# Editing an antibody Fv against a periplasmic or secreted lipoprotein

The starting design was an antibody Fv, modelled against a periplasmic or secreted lipoprotein, or possibly one domain of it.

Target: MTKVPTLPYTKIVRALQRDGWTIVRQTGSHIRLQKHIGTEVLKLIVPAHRPVKRSTLAHILEQARLSPDRFLELL

Starting design: VH: QVQLVQSGSELKKPGASVKVSCKASGYTFTDHKINWVRQAPGQGLEWMGWIHPDLGITTYAQGFTGRFVFSLDTSVSTAYLQISSLKAEDTAVYYCARPRYIRGPGGQYYSVLDVWGQGTTVTVSS VL: DIQMTQSPSTLSASVGDRVTITCRASQSIYELLAWYQQKPGKAPKLLIYKATSLQSGVPSRFSGSGSGTEFTLTISSLQPDDFATYYCQQYDKSPYTFGQGTKLEIK

A model of the two together, with the target as the first chain:
């Protein structure tokens, strides 16, 4: 099982964009993203601090429906 | 003129180690992963994995999770493949390759190997 | 792991012939397939990506087709420069596996 590293939020957001997520709003310390899958709209919030803890990143990837291996490809 | 230039051929005995270099030029080294591909004599291509040049993160295909180590020196834009405890079955040409990103359906990115090093022949014999 | 199976393993043909090489994936890889050409002693060269898109600088006699699990590389009129080994590779899921290769030989 691949473990995710501790990363700056900017790299996490960039990888999510490479997975088809778009930034819809940034408010202070939070970046809001969404992704369209057919008629479904998925929503996600990434904390904008450096670095993002491994546990927080793991939860973000679960919410994004993005495997750790695929996420690492997009970095 | 993106280039990957590899170190020269190596002749080794079983049990030794080898370190193959792959020097990149013509692009920002930290913008692209480096993939490694093996080709045993008379055989096909075998994807070994990649290293992220900025983060140092590695992925190895299952058959390469032991004696094979990818590493980097970003100060000289060079990637390395080290193979320890060499066996006769490690005799092969080893290629480094740089991916090009391609946009897929739904905006996701994928990658193909568009630039290849010339290959380094490693021969392991007693 | 996604297995990639090429056929035939070896193909003998003459200059001017139309040749086809098949690549089959063990599961759907959508259109995420590349074709490479390799000549003896040389590194592979990317020919086709996205199953059907021709890489810049590759002659138009090369074409690709297919999606899902079955893919074909076609050379419409074989030239002397085309005698080489051809590999498919899926780039959908790690490990990014290659087919075993098809050697195209002069008849």
């Amino acid at each position: 099982m691949t473990k995710v590293p501790t990363l700056p939020y900017t790299k996490i957001v960039r990888a999510l964009q490479r997975d088809g997520w778009t930034i819809v709003r940034q408010t202070g310390s939070h970046i809001r993203l969404q992704k369209h899958i057919g008629t479904e709209v998925l929503k996600l919030i990434v904390p904008a601090h450096r670095p993002v803890k491994r546990s927080t990143l793991a939860h973000i990837l679960e919410q994004a429906r993005l495997s750790p291996d695929r996420f690492l490809e997009l970095l | 003129q993106v280039q990957l230039v590899q170190s020269g051929s190596e002749l080794k005995k079983p049990g030794a180690s080898v370190k193959v270099s792959c020097k990149a030029s013509g692009y920002t080294f930290t913008d692209h992963k480096i993939n490694w591909v093996r080709q045993a004599p008379g055989q096909g291509l075998e994807w070994m994995g990649w290293i992220h040049p900025d983060l140092g993160i590695t992925t190895y295909a299952q058959g390469f999770t032991g004696r094979f180590v990818f590493s980097l020196d970003t100060s000289v834009s060079t990637a390395y493949l080290q193979i320890s405890s060499l066996k006769a079955e490690d005799t092969a040409v080893y290629y480094c390759a740089r991916p090009r990103y391609i946009r897929g359906p739904g905006g996701q990115y994928y990658s193909v190997l568009d630039v290849w090093g010339q290959g380094t022949t490693v021969t392991v014999s007693s | 792991d996604i297995q990639m199976t090429q056929s035939p393993s070896t193909l003998s043909a003459s200059v001017g012939d139309r040749v086809t090489i098949t690549c089959r994936a063990s599961q759907s890889i959508y259109e995420l397939l590349a074709w490479y050409q390799q000549k003896p002693g040389k590194a592979p060269k990317l020919l086709i990506y996205k199953a059907t898109s021709l890489q810049s600088g590759v002659p138009s006699r090369f074409s690709g087709s297919g999606s899902g699990t079955e893919f074909t590389l076609t050379i419409s009129s074989l030239q002397p420069d085309d005698f080489a080994t051809y590999y498919c590779q899926q780039y959908d899921k790690s490990p990014y596996t290659f087919g075993q290769g098809t050697k195209l030989e002069i008849k």

All structures and effects on binding described here were computed, and none was measured. Numbering is sequential along each chain rather than following an antibody scheme. Antibody residues are marked heavy or light.

The heavy chain made most of the contacts. Heavy K33 hydrogen-bonded to the backbone of target E73 and L75, and heavy H52 to that of L75. Heavy W50 and I57 rested against target L72, heavy L55 lay among target L7, K11 and L75, and heavy D54 formed a salt bridge with K11. In CDR-H3, heavy Q108, Y109 and Y110 met target D19, R18 and R70, respectively. Heavy W50 and light Y96 also hydrogen-bonded to target E73.

Each candidate was made from, and compared with, the best design so far, called the parent.

## 1. Heavy H52N

The predicted binding outlook for heavy H52N was positive. In CDR-H2, histidine had both leaned against target L75 and hydrogen-bonded to its backbone. Asparagine gave up the packing but kept the bond, which suggests that a compact amide was enough to serve this polar spot. The candidate became the parent.

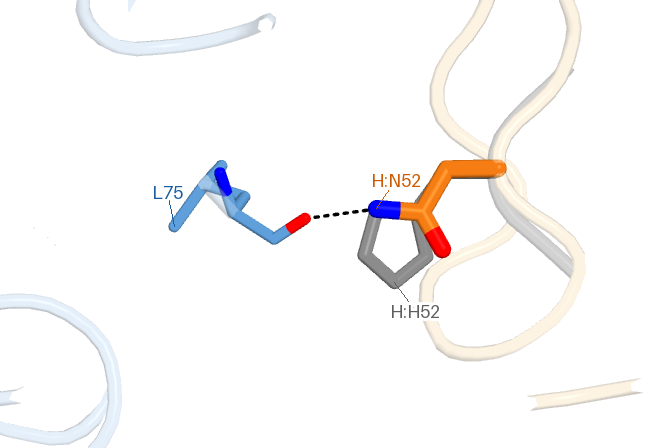
Heavy H52N beside target L75, with the old side chain in gray, the new one in orange and the target in blue. The close-ups each come from a single predicted structure, whose polar contacts are dashed; the text counts only contacts that most of the models share.

## 2. Heavy I57Y/G107L

With heavy I57Y/G107L introduced, predicted affinity fell. The tyrosine in CDR-H2 extended its reach from target L72 to P5 and L75, while the leucine in CDR-H3 only grazed target Q17, R18 and G20, as glycine had. Light Y96 stopped packing against target E73. The added bulk may have shifted the fit unfavorably, and the pair was dropped.

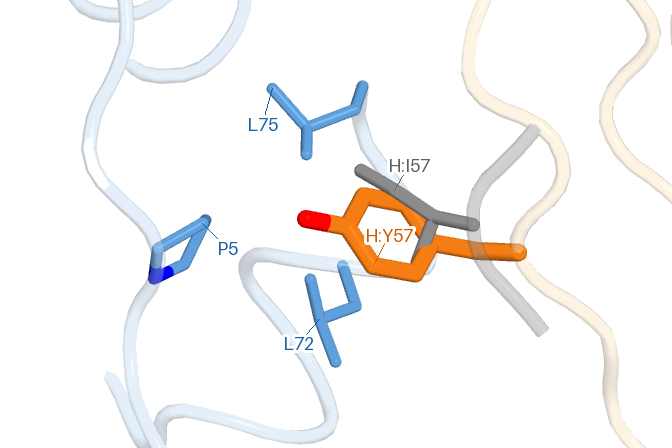
Heavy I57Y with target P5, L72 and L75.

## 3. Heavy P99G/Y101F

Heavy P99G/Y101F was predicted to improve binding greatly. Both positions lie in CDR-H3, and neither had held a lasting contact with the target. Glycine still had none, but phenylalanine settled against target R18 and L74, although light Y96 lost its packing against target E73.

A ring without a hydroxyl plausibly suits the nonpolar surface offered by a leucine and an arginine's stalk. Replacing rigid proline may also have let the loop adjust, so the credit could not be divided. Both edits were carried forward.

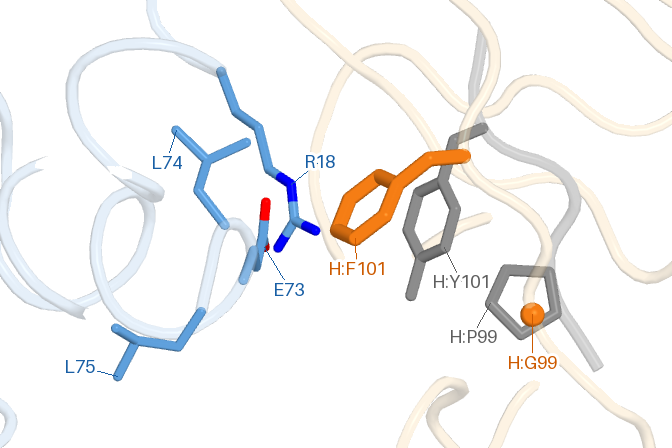
Heavy P99G/Y101F near target R18, E73, L74 and L75.

## 4. Heavy I57Y/Y109W and light S94Y

Heavy I57Y/Y109W with light S94Y was likely detrimental to binding. Heavy Y57 again spread across target P5, L72 and L75. Heavy W109 reproduced tyrosine's packing against target R18 and its backbone hydrogen bonds to R18 and R70. Light position 94, in CDR-L3, traded a faint touch on target E73 for one on D69. The contacts singled out no culprit, though I57Y had now appeared in two unfavorable candidates. The parent stayed.

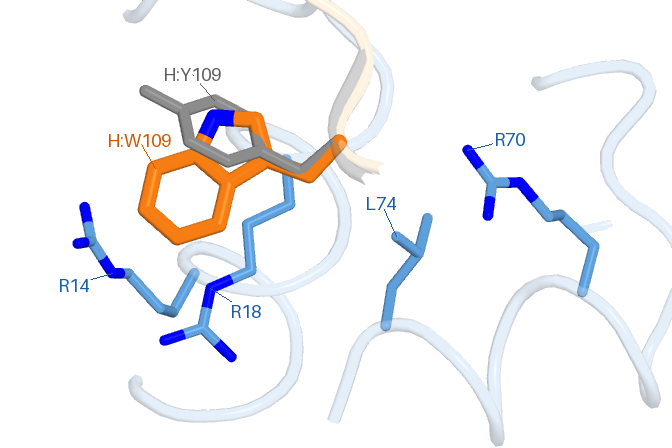
Heavy Y109W with target R14, R18, R70 and L74.

## 5. Heavy F101H

For heavy F101H, the predicted outlook was strongly negative. Histidine did not maintain phenylalanine's contacts with target R18 and L74, and heavy L55 came away from target L7. As a lone edit, this showed how much the position mattered in the model. A smaller, more polar ring was apparently a poor match for this patch, and F101 was retained.

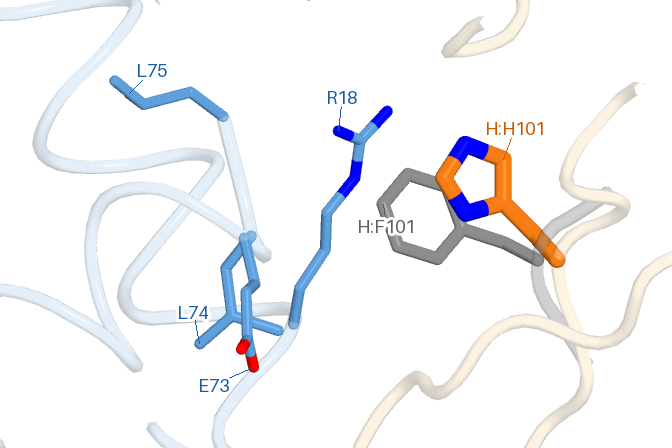
Heavy F101H near target R18, E73, L74 and L75.

## 6. Heavy P53T/I102V

With heavy P53T/I102V, predicted affinity held about steady. Neither position 53 in CDR-H2 nor 102 in CDR-H3 engaged the target before or after. Each sat next to a contact residue, yet the loops seemed to tolerate the changes. The parent was kept.

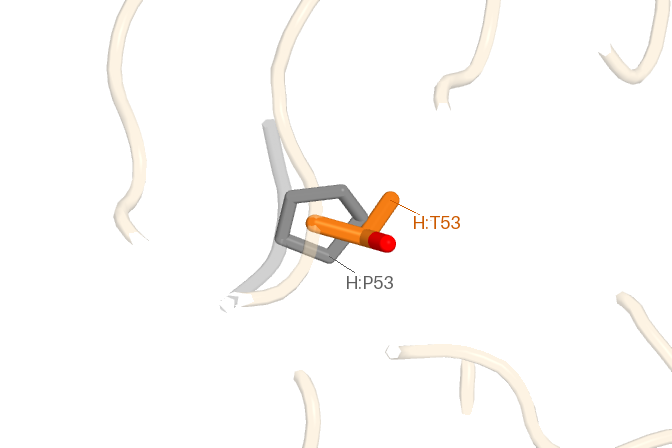
Heavy P53T, with no target residue close enough to be drawn.

## 7. Heavy F101P and light K93D

Heavy F101P with light K93D was predicted to weaken binding sharply. Proline lost the contacts with target R18 and L74, and heavy L55 again separated from target L7. The charge reversal in CDR-L3 lay off the interface. The resemblance to F101H made the missing phenyl ring the likelier cause, and neither edit was kept.

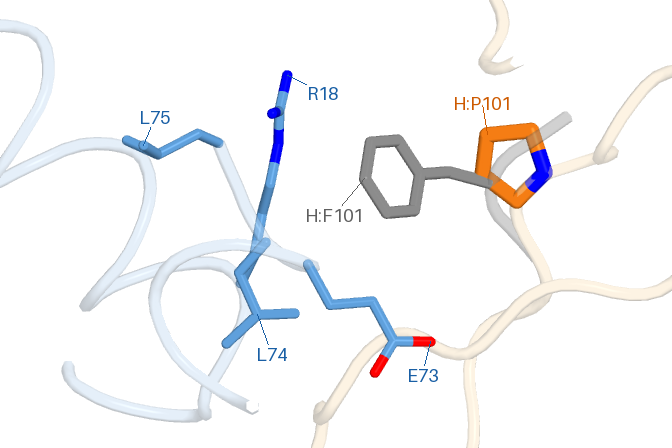
Heavy F101P near target R18, E73, L74 and L75.

## 8. Heavy F101N/G106P/Y110D

Heavy F101N/G106P/Y110D was likely very detrimental to binding. The model could not place this candidate reliably, so its contacts could not be read. In the parent, heavy F101 had covered target R18 and L74, heavy Y110 had rested on target R70, and heavy G106 had brushed target G20. Removing two aromatic rings while stiffening CDR-H3 may have been too much at once. The candidate was discarded.

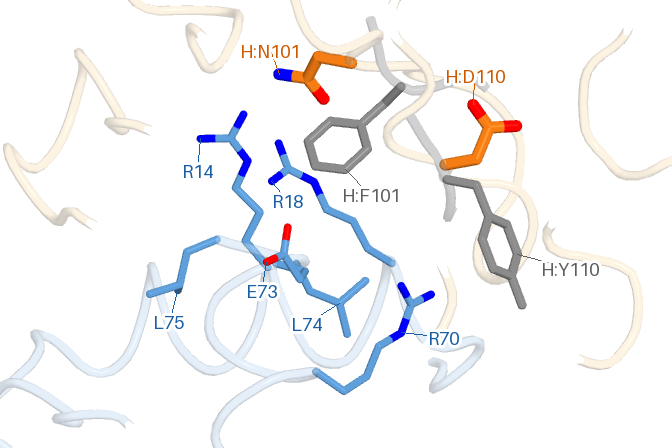
Heavy F101N/Y110D with target R14, R18, R70, E73, L74 and L75.

## 9. Light L32I/D92L/Y96F

The computed outlook for light L32I/D92L/Y96F was positive. Position 32 in CDR-L1 and position 92 in CDR-L3 stayed clear of the target. At 96, also in CDR-L3, losing the hydroxyl removed the hydrogen bond to target E73 and left only a glancing contact.

The contacts did not explain the gain. Removing an aspartate might have eased repulsion from the target's acidic residues, but no candidate tested that alone. All three edits entered the parent.

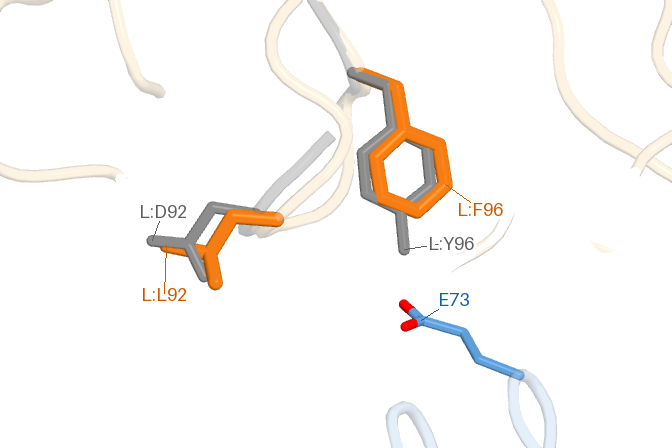
Light D92L/Y96F with target E73.

## 10. Heavy W50K/F101M and light F96V

With heavy W50K/F101M and light F96V, predicted affinity fell. Tryptophan in CDR-H2 had covered target L72 and E73, whereas lysine only skimmed E73 despite its opposite charge. Methionine held target L74 but not R18, and valine no longer reached the target. Heavy D54 gained a salt bridge to target R14, and light S94 a hydrogen bond to target E73. These polar gains apparently could not replace the aromatic packing, so the parent stayed.

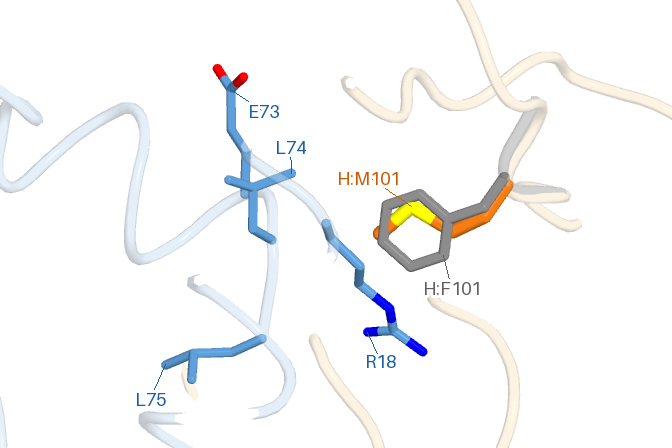
Heavy F101M near target R18, E73, L74 and L75.

## 11. Heavy D54P/Y110W

Heavy D54P/Y110W was expected to weaken binding. Proline in CDR-H2 removed the salt bridge to target K11, while tryptophan lay against target R70 much as tyrosine had. The lost charge pair was the more evident explanation, although the larger ring could have contributed. Both edits were dropped.

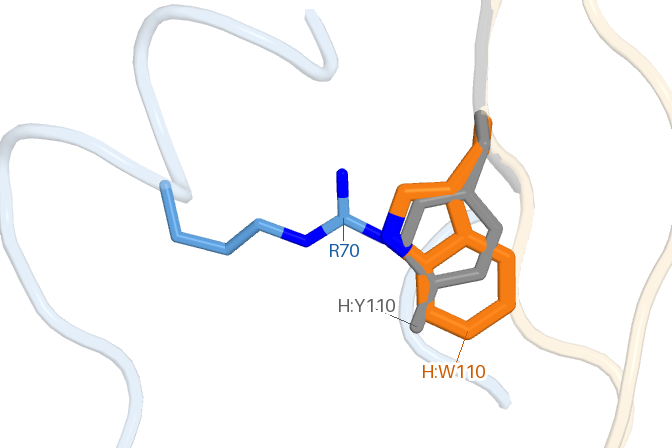
Heavy Y110W beside target R70.

## 12. Heavy Y109T

Heavy Y109T was likely detrimental to binding. Threonine preserved the backbone hydrogen bonds to target R18 and R70, still touched R18, and even added a hydrogen bond to its backbone. The contacts alone therefore did not account for the decline. Tyrosine's broad ring may cover the arginine better than a short side chain can, and it was retained.

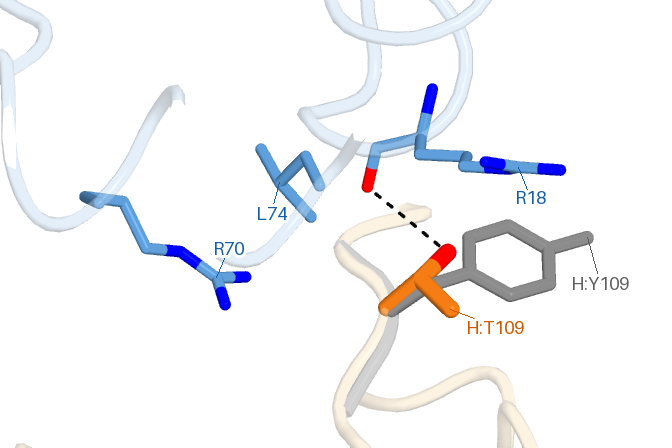
Heavy Y109T with target R18, R70 and L74.

## 13. Heavy L55I/Y110F

The predicted outlook for heavy L55I/Y110F was roughly neutral. Isoleucine kept target L75 but let go of L7 and K11, while phenylalanine preserved the contact with target R70. Unless the edits offset each other, neither leucine's wider reach nor tyrosine's hydroxyl was essential. The parent was unchanged.

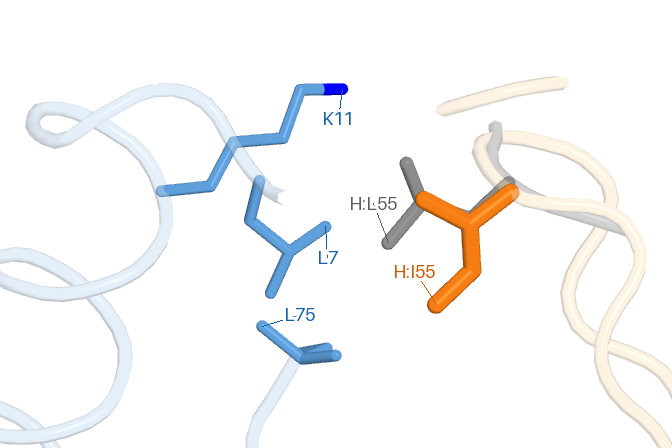
Heavy L55I with target L7, K11 and L75.

## 14. Heavy H32F

With heavy H32F, predicted affinity barely moved. Neither ring at this CDR-H1 position engaged the target, although the neighboring heavy K33 did. Extra hydrophobicity seemed to offer little without a surface to meet, and the edit was not adopted.

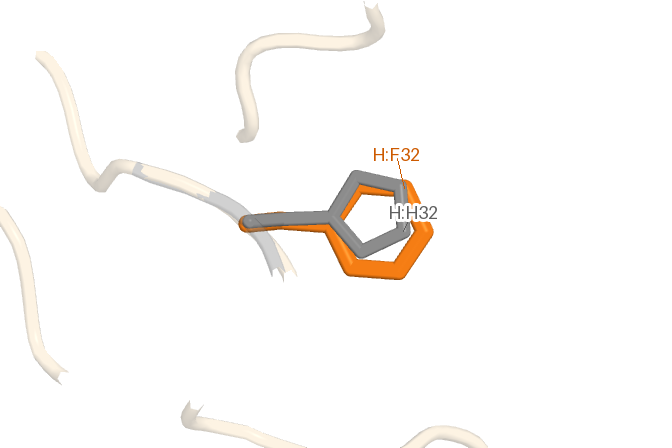
Heavy H32F, with no target residue near enough to be shown.

## 15. Heavy F101N and light F96G

Heavy F101N with light F96G was predicted to reduce binding. Asparagine lost target L74 and only brushed R18, while glycine gave up the faint contact with target E73. The result again fitted a preference for a large nonpolar group at heavy 101, though the light edit confounded it. The parent stayed.

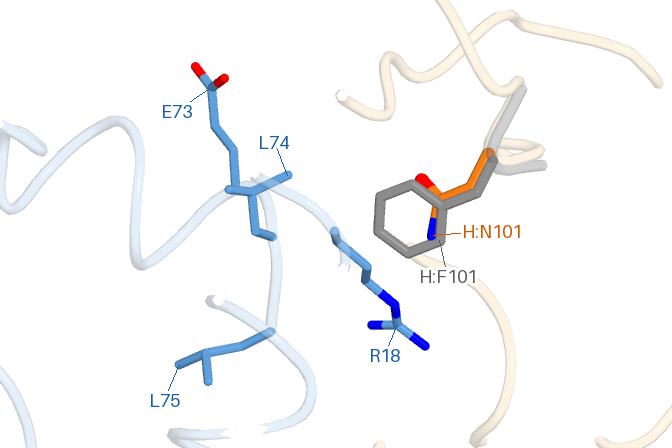
Heavy F101N near target R18, E73, L74 and L75.

## 16. Heavy D54E/F101T

Heavy D54E/F101T was likely highly detrimental to binding. The longer glutamate kept the salt bridge to target K11 and also reached R14. Threonine, however, lost target R18 and L74, while heavy W50 slipped off target L72 and heavy L55 off target L7. Any benefit from the extra charge pair was apparently overwhelmed by the looser packing. Neither edit was kept.

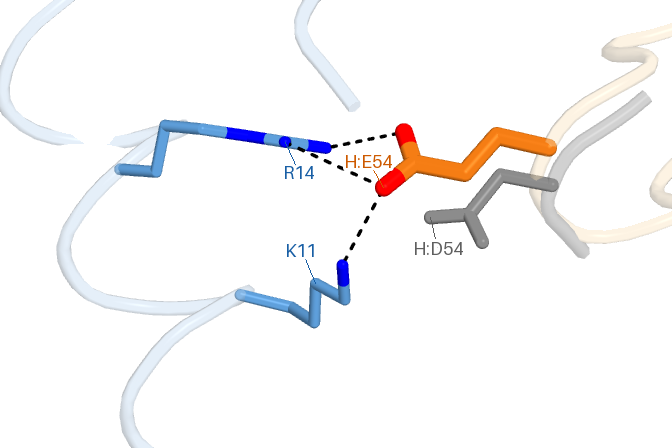
Heavy D54E with target K11 and R14.

## 17. Light E31D

For light E31D, the computed outlook was about neutral. The edit shortened a CDR-L1 side chain without changing its charge, and neither version held a contact with the target. The parent was retained.

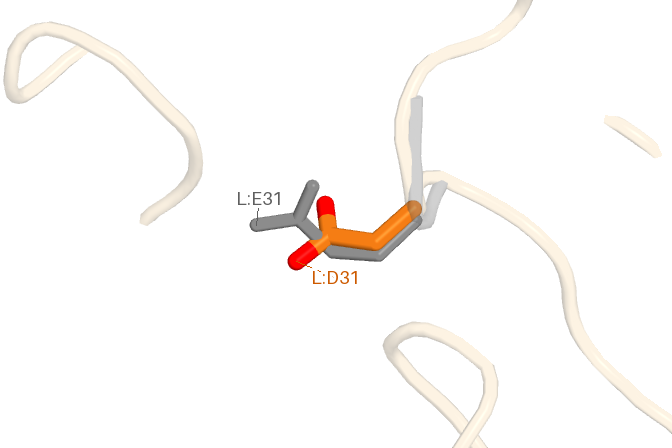
Light E31D, with no target residue within drawing range.

## 18. Heavy L55I/Q108N/Y109E

With heavy L55I/Q108N/Y109E, predicted affinity fell. Isoleucine again held only target L75, and heavy I57 picked up target P5. Asparagine stayed against target D19, as glutamine had. Glutamate kept tyrosine's contacts with target R18 and R70 and added a salt bridge to R18. Given the Y109T result, losing the ring was a plausible cause, though it was not isolated here. The edits were dropped.

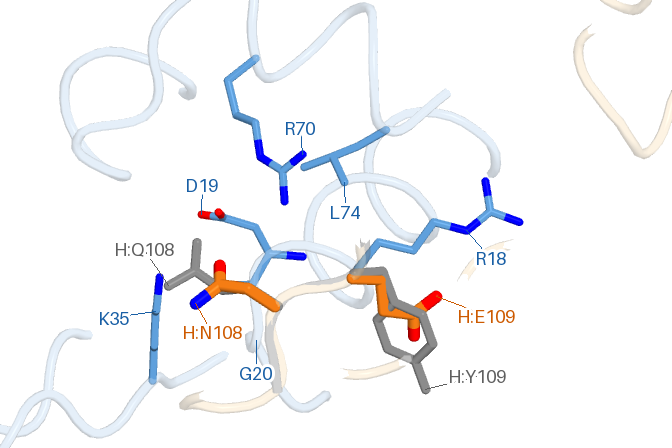
Heavy Q108N/Y109E with target R18, D19, G20, K35, R70 and L74.

## The final design

The best design was candidate 9, carrying heavy H52N/P99G/Y101F and light L32I/D92L/Y96F. It was predicted to bind far better than the starting design, with a confidently modelled interface.

Final design: VH: QVQLVQSGSELKKPGASVKVSCKASGYTFTDHKINWVRQAPGQGLEWMGWINPDLGITTYAQGFTGRFVFSLDTSVSTAYLQISSLKAEDTAVYYCARGRFIRGPGGQYYSVLDVWGQGTTVTVSS VL: DIQMTQSPSTLSASVGDRVTITCRASQSIYEILAWYQQKPGKAPKLLIYKATSLQSGVPSRFSGSGSGTEFTLTISSLQPDDFATYYCQQYLKSPFTFGQGTKLEIK

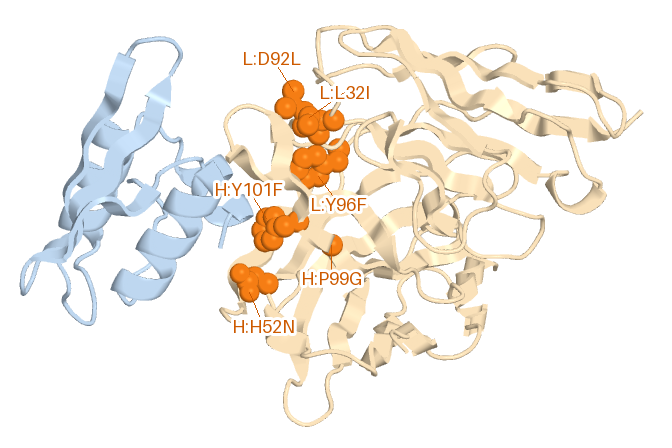
The whole final complex, with the target in pale blue, the binder in pale orange and side chains that differ from the start as orange spheres.

## What this target wants from a binder

The predictions favored a heavy-chain grip on two neighboring regions of the target. At the helical residues R18, R70 and L74, they favored aromatic side chains from CDR-H3. Phenylalanine at heavy 101 was the clearest preference, as every candidate that replaced it fared worse. Tyrosine was preferred at heavy 109, and either tyrosine or phenylalanine appeared acceptable at heavy 110. The backbones of heavy G107 and Y109 secured the loop with hydrogen bonds to target G20, R18 and R70.

Around target L72, E73 and L75, the favored design used heavy K33 and a compact N52 to hydrogen-bond to the backbone, with heavy W50, L55 and I57 supplying nonpolar packing. An acidic residue at heavy 54 complemented target K11. A hydrogen bond from light 96 to target E73 appeared dispensable.

The predictions argued against small or polar residues at heavy 101 and, less firmly, against tyrosine at heavy 57 or proline at heavy 54. Above all, they disfavored giving up aromatic packing, even in candidates that gained a hydrogen bond or salt bridge.